Tuning an antibody against a TusA family sulfurtransferase

The target is a bacterial sulfurtransferase of the TusA family.

Target sequence: MSEAPLAVDGELDTFGMCCPMPIYATSQKLKELAAGQVLKVSSDDPGFLKDLPAWCKQTGNPCLRIGEEESGEYVGYVCKQ

Starting antibody Fv, numbered sequentially along each chain: VH: QVQLQQSRAELARPGASVKMSCKASGYNFTGMMIQWVKQRPGQALEWIGYIMPFYGKSKNNQKFKDKATLTADKSSSTAYMQLSSLTSDDSAVYYCARYFNGLAYWGQGTTLTVSS VL: DIVLTQSPAILSVTPGDSVSLSCRASQSRSNPPHWYQQRSHESPRLLITYNNNLASGIPSRFSGNGSGTDFTLNINSVETEDFGMYFCQQRIGTRLTFGGGTKLEIK

Structure prediction before any mutation:
Amino acid sequence: MSEAPLAVDGELDTFGMCCPMPIYATSQKLKELAAGQVLKVSSDDPGFLKDLPAWCKQTGNPCLRIGEEESGEYVGYVCKQ
Amino acid sequence: QVQLQQSRAELARPGASVKMSCKASGYNFTGMMIQWVKQRPGQALEWIGYIMPFYGKSKNNQKFKDKATLTADKSSSTAYMQLSSLTSDDSAVYYCARYFNGLAYWGQGTTLTVSS
Amino acid sequence: DIVLTQSPAILSVTPGDSVSLSCRASQSRSNPPHWYQQRSHESPRLLITYNNNLASGIPSRFSGNGSGTDFTLNINSVETEDFGMYFCQQRIGTRLTFGGGTKLEIK
Repeated sequence: MSEAPLAVDGELDTFGMCCPMPIYATSQKLKELAAGQVLKVSSDDPGFLKDLPAWCKQTGNPCLRIGEEESGEYVGYVCKQ
Repeated sequence: QVQLQQSRAELARPGASVKMSCKASGYNFTGMMIQWVKQRPGQALEWIGYIMPFYGKSKNNQKFKDKATLTADKSSSTAYMQLSSLTSDDSAVYYCARYFNGLAYWGQGTTLTVSS
Repeated sequence: DIVLTQSPAILSVTPGDSVSLSCRASQSRSNPPHWYQQRSHESPRLLITYNNNLASGIPSRFSGNGSGTDFTLNINSVETEDFGMYFCQQRIGTRLTFGGGTKLEIK
């Protein structure tokens, strides 16, 4: 493991969803978390890499990390504000 | 209510191609991917691939990369699978399904019989 | 690639028996399996999500457990409508993989 794992407080699997559904599901799941908590979101939507950071910037919920895994899925980490 | 209505049974000869359909209703068609699954009589389920209607892009199991072509028509909310160069091994029931925390919604299946 | 091996291939029981169906992954994964039931001449039906969550409308006599590479579907007090095929399924990245299935049949 070349990068230390982030501690997470919740997980959301959006596999099978396409734009805009992964972002919508992320926004709904974040409502269940407290400020400062971290949500791990996985997606197979190619648009997720661009859409999640943009949404995070717009809403003030930091995107701590996002990338494509070796398996081909995308994983993002969002901190609830 | 989510429904996936598949096209009628097909009879084909070896070497031919067939195109079957999966018409979706009861949800936003472009917001969800459609999965395709093969099942030969008395055998296990086999994942073929999926179509992303929003992008018009698909991903296939490597086993089916030259066998199945997955497409979608947004205006009719219909996904399609074309099977080419048919052989008797292609005789099976083919399902479309929608993934949301597992394959929660399935079509009724389309039976393909390939015979000489 | 991950292979899901289900055992036994065929399980013959009398209604009222309690049974366990095995699904073993060839490699450890953090993404837990889903379970499906398929009655004769029907489409598959989702039973269990993420190893141990009962899907909507599924009777509580069904349950799942396990971790790592070894997963189990339990049926307490088999009823006549429970006979049929059972499949486990895992998602690995963007790919879906099914087990070979277990046929539950009347003794």

All structures and binding outcomes here are computed predictions rather than measurements.

Round 1 tries heavy-chain Y55R in CDR-H2. The tyrosine lies against the target's D45 and P46, hydrogen bonding to D45 and the backbone of G47. Predicted binding deteriorates sharply, so the starting design remains the parent. Arginine forms a salt bridge with D45 but gives up P46 and G47, and heavy-chain F54 loses the target's C19. A charge pair seems a poor substitute for the ring's fit.

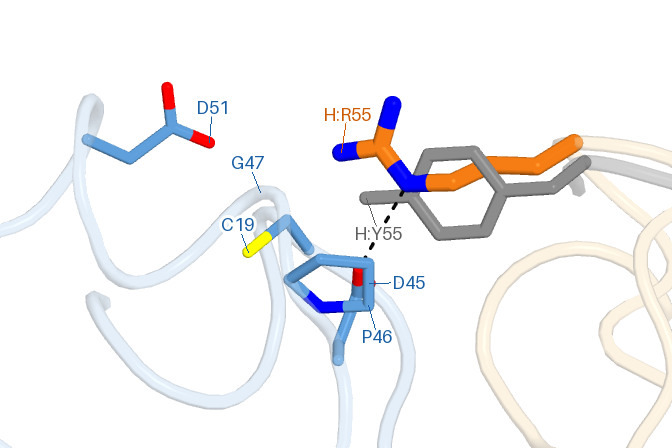
Heavy-chain Y55R near D45, P46 and G47, with the old side chain gray, the new one orange and target residues blue. Throughout, dashed lines are the polar contacts of just the one model drawn; some don't hold up in repeat predictions, and the text doesn't count them.

Round 2 makes heavy-chain T30V in CDR-H1, where threonine only grazes the target's C18 and C19. The variant is expected to fall short of the parent and is dropped. Valine still brushes C18, and such faint contacts do little to explain the loss.

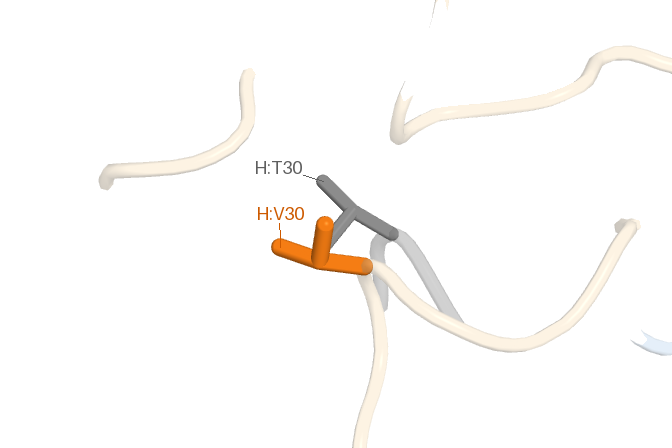
Heavy-chain T30V, with no target residue close enough to draw.

Round 3 tests heavy-chain G31F in CDR-H1. The glycine makes a backbone-to-backbone hydrogen bond with the target's C18. The takeaway is that predicted binding improves, and this variant becomes the parent. Phenylalanine keeps that bond and settles against the target's P20 and M21, probably covering a hydrophobic patch that glycine cannot reach.

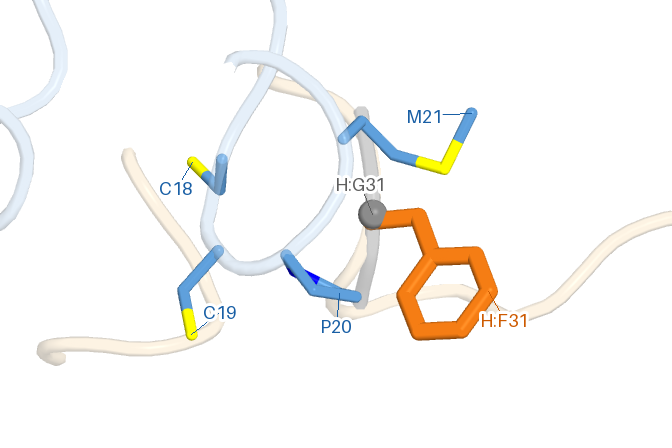
Heavy-chain G31F beside the target's C18, P20 and M21.

Round 4 brings heavy-chain K57Y, at a CDR-H2 lysine with no lasting target contact. The computed verdict is neutral, and the parent stays. Tyrosine finds no steady partner either, although contacts shift around heavy-chain M33 and M52 and light-chain T94.

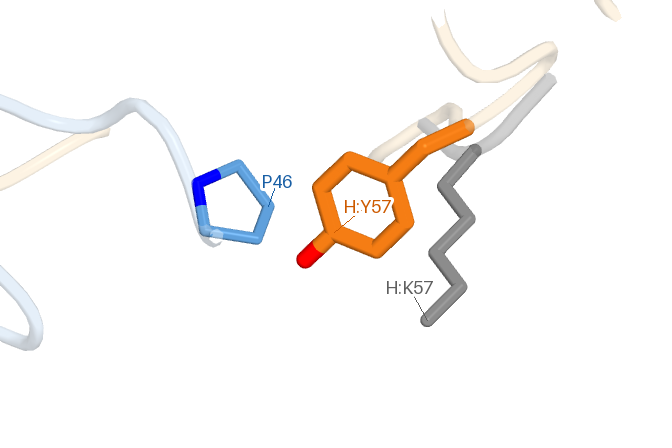
Heavy-chain K57Y near the target's P46.

Round 5 applies heavy-chain Y55R to the parent carrying G31F, again replacing the tyrosine that engages the target's D45, P46 and G47. The mutation is predicted to be unfavorable and is discarded. Arginine once more pairs with D45 alone, and new contacts from heavy-chain M33 and light-chain T94 apparently cannot compensate.

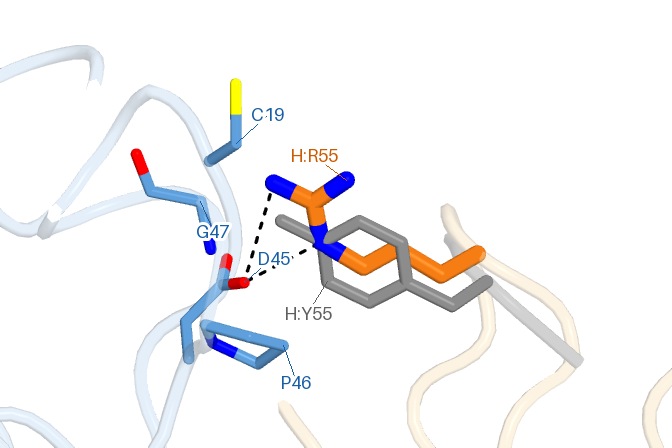
Heavy-chain Y55R alongside the target's D45, P46 and G47.

Round 6 tries heavy-chain N101R in CDR-H3, where asparagine skims the target's D13. Put simply, the antibody is predicted to stick about as before, so the parent is unchanged. Arginine brushes the target's L12 and D13 without forming a salt bridge, suggesting that mere proximity to an acid earns little.

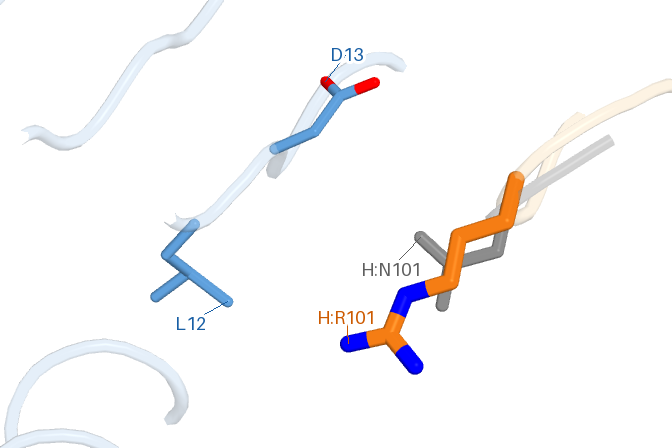
Heavy-chain N101R near the target's L12 and D13.

Round 7 makes light-chain R91M in CDR-L3. This arginine forms salt bridges with the target's D13 and E73 and rests on F15. Modelled binding deteriorates, and arginine stays. Methionine keeps the F15 contact but cannot pair with the acids, which is the likely cost. Light-chain L96 also slips off F15.

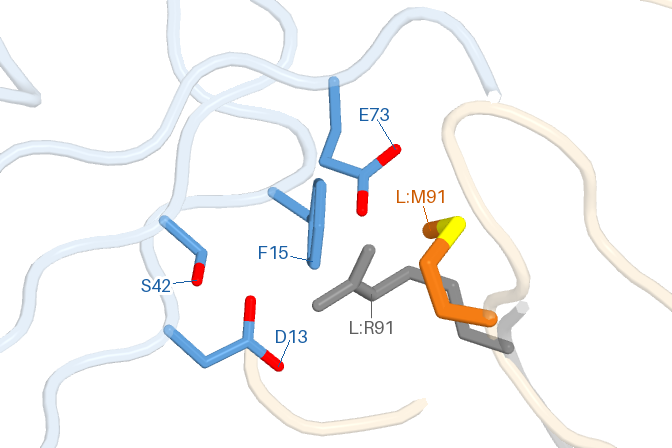
Light-chain R91M among the target's D13, F15 and E73.

Round 8 tests heavy-chain M32F in CDR-H1, where methionine sits against the target's M17. The variant is expected to surpass the parent and takes its place, carrying G31F and M32F. Phenylalanine holds the same partner, while heavy-chain M52 picks up the target's D44. The contacts reveal little, but a rigid ring may fit against M17 better than a flexible chain.

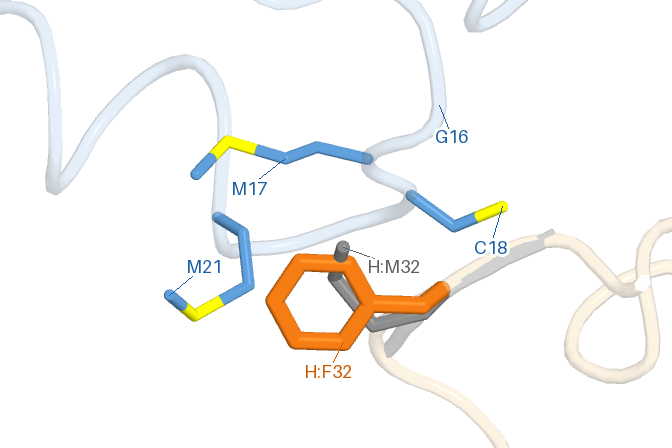
Heavy-chain M32F beside the target's G16, M17 and M21.

Round 9 returns to heavy-chain K57Y, with the lysine now just grazing the target's P46. Here the takeaway is that predicted binding holds steady, and the mutation is left behind. Tyrosine again makes no stable contact, as would suit a position outside the working interface.

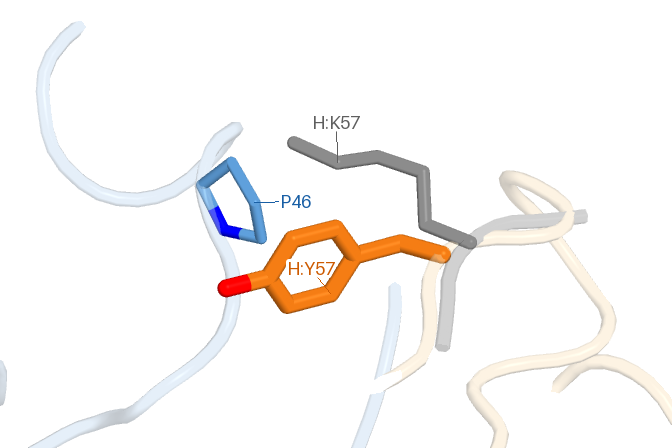
Heavy-chain K57Y and the target's P46.

Round 10 introduces heavy-chain Y99D in CDR-H3, where tyrosine leans on the target's F15. The computed verdict is destabilizing, so the parent stands. Aspartate touches the target's G16 instead and puts negative charge near its D44, while light-chain R91 loses its salt bridges to D13 and E73. Repulsion and lost hydrophobic contact may both contribute.

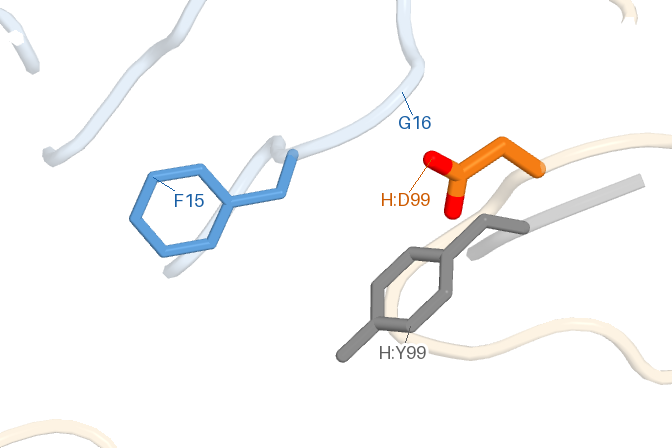
Heavy-chain Y99D near the target's F15 and G16.

Round 11 makes light-chain T94V in CDR-L3. The threonine lightly touches the target's F15, D44 and the stretch from S71 to E73. The mutation is predicted to be neutral and is not kept. Valine sits more firmly on F15, evidently for little net benefit.

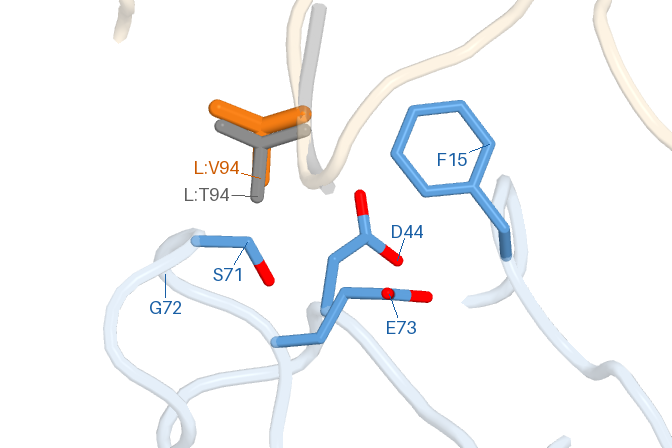
Light-chain T94V with the target's F15, D44, S71, G72 and E73.

Round 12 tries light-chain Y50N in CDR-L2, replacing a tyrosine that hydrogen bonds to the target's D13. In short, the modelled antibody holds on about as tightly as before, and the parent carries on. The shorter asparagine has no steady target contact, so that bond looks dispensable, perhaps because light-chain R91 already attends to D13.

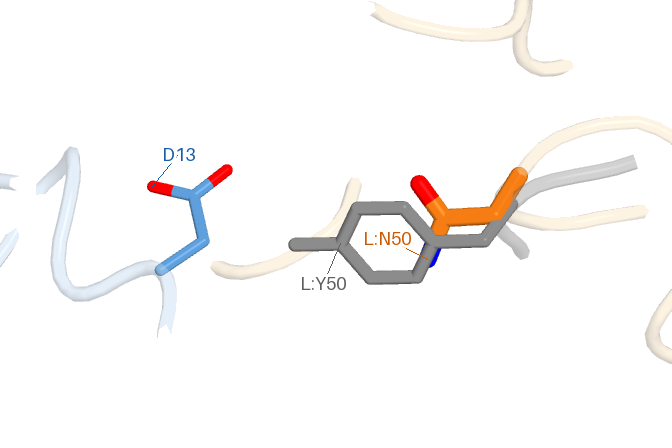
Light-chain Y50N near the target's D13.

Round 13 tests heavy-chain T30P, at the threonine that skirts the target's C18 and C19. Predicted binding deteriorates, and the variant is set aside. Proline scarcely reaches C18, and contacts rearrange elsewhere, including loss of the hydrogen bond from heavy-chain Y55 to the target's G47. Since valine also does worse, threonine's hydroxyl may help shape the loop.

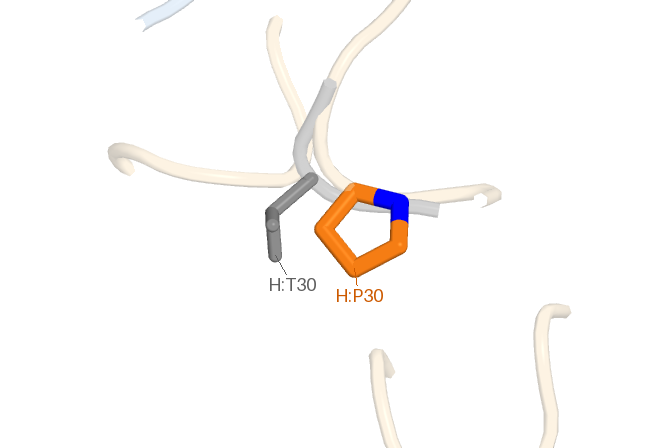
Heavy-chain T30P, with no target residue within drawing range.

Round 14 makes heavy-chain Y99V, again replacing the ring against the target's F15. The variant is expected to roughly equal the parent, which is retained. Valine contacts both F15 and G16. Set beside the aspartate result, this suggests the pocket needs an uncharged, hydrophobic occupant but not necessarily an aromatic one.

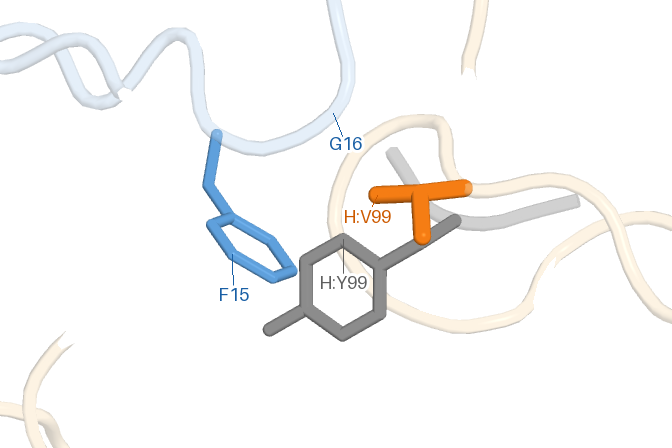
Heavy-chain Y99V beside the target's F15 and G16.

Round 15 brings heavy-chain M33S in CDR-H1. The methionine touches the target's G16 and D44, and its backbone hydrogen bonds to that of G16. The upshot is better predicted binding, so M33S joins G31F and M32F in the parent. Serine keeps the G16 interactions and leaves D44, which now accepts a hydrogen bond from heavy-chain Y50. Heavy-chain F32 also gains the target's M21. The smaller side chain probably makes room for a polar partner to reach the acid.

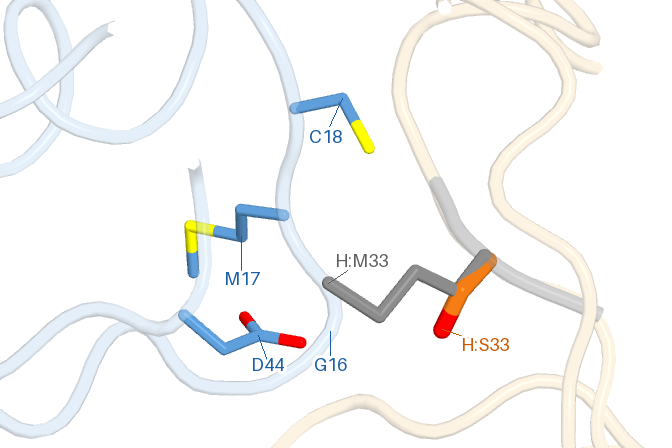
Heavy-chain M33S near the target's G16 and D44.

Round 16 tries heavy-chain Y50W in CDR-H2. This tyrosine rests on the target's F15 and supplies the hydrogen bond to D44. The modelled verdict is neutral, and tyrosine stays. Tryptophan loses the bond and only skims F15, while heavy-chain M52 regains D44. That hydrogen bond is therefore unlikely to be the whole explanation for the benefit of M33S.

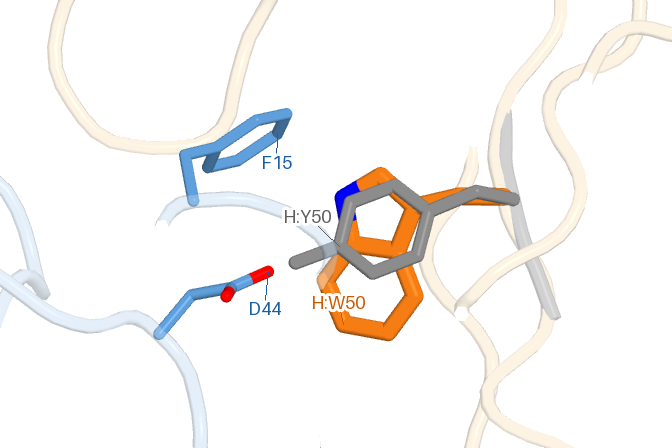
Heavy-chain Y50W near the target's F15 and D44.

Round 17 makes heavy-chain F54Y in CDR-H2, where phenylalanine lies against the target's C19. The mutation is computed to be neutral and is not carried forward. Tyrosine preserves the contact, and its added hydroxyl finds no target partner.

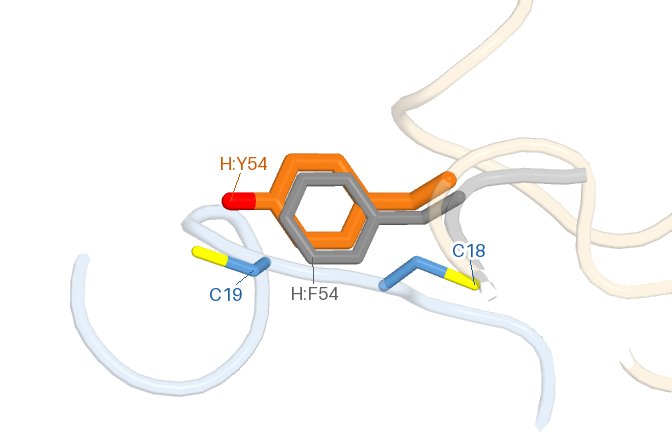
Heavy-chain F54Y beside the target's C18 and C19.

Round 18 tests heavy-chain F54Q, replacing the same ring on the target's C19. Put simply, the predicted grip is much as before, and the parent stays. Glutamine contacts C18 and C19 and hydrogen bonds to the C19 backbone, but heavy-chain Y55 loses its bond to the target's G47. These changes may roughly cancel.

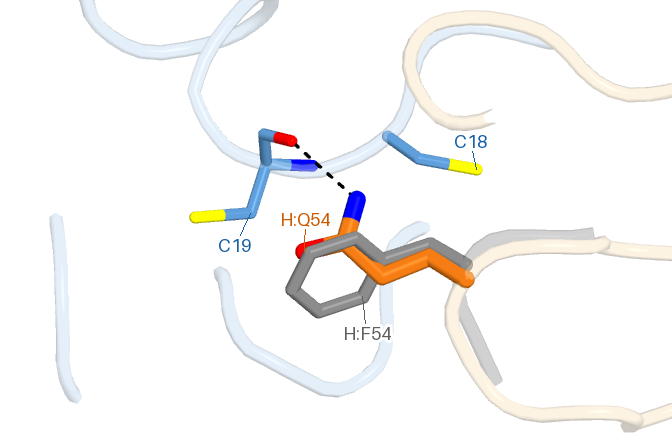
Heavy-chain F54Q with the target's C18 and C19.

The best design overall is the round 15 variant, with heavy-chain G31F, M32F and M33S. It is predicted to bind far better than the starting antibody, and its interface is modelled with confidence.

Final sequence: VH: QVQLQQSRAELARPGASVKMSCKASGYNFTFFSIQWVKQRPGQALEWIGYIMPFYGKSKNNQKFKDKATLTADKSSSTAYMQLSSLTSDDSAVYYCARYFNGLAYWGQGTTLTVSS VL: DIVLTQSPAILSVTPGDSVSLSCRASQSRSNPPHWYQQRSHESPRLLITYNNNLASGIPSRFSGNGSGTDFTLNINSVETEDFGMYFCQQRIGTRLTFGGGTKLEIK

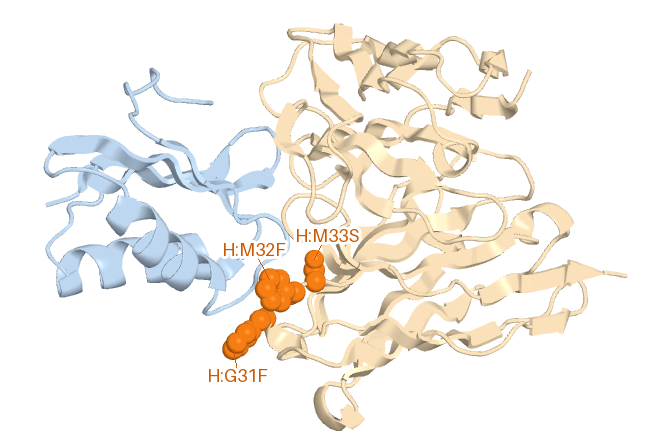
The final complex, with the target pale blue, the antibody pale orange and side chains that differ from the start as orange spheres.

The predictions favor a CDR-H1 that follows the target's surface from G16 to M21. Heavy-chain 31 and 33 anchor it through backbone hydrogen bonds to C18 and G16. Phenylalanines at heavy-chain 31 and 32 cover M17, P20 and M21, with heavy-chain F100 also on M17, while a small serine suits heavy-chain 33. Around the target's F15, they favor an uncharged, hydrophobic side chain at heavy-chain 99, either tyrosine or valine.

The target's acids call for different partners: arginine at light-chain 91 for D13 and E73, but tyrosine at heavy-chain 55, where it engages P46 and G47 as well as D45. Heavy-chain 50, 54, 57 and 101 and light-chain 50 and 94 tolerate the substitutions tried, without predicted gain. The models argue against arginine at heavy-chain 55, removing the charge at light-chain 91, placing an acid at heavy-chain 99, and swapping heavy-chain T30 for valine or proline, even though it hardly meets the target.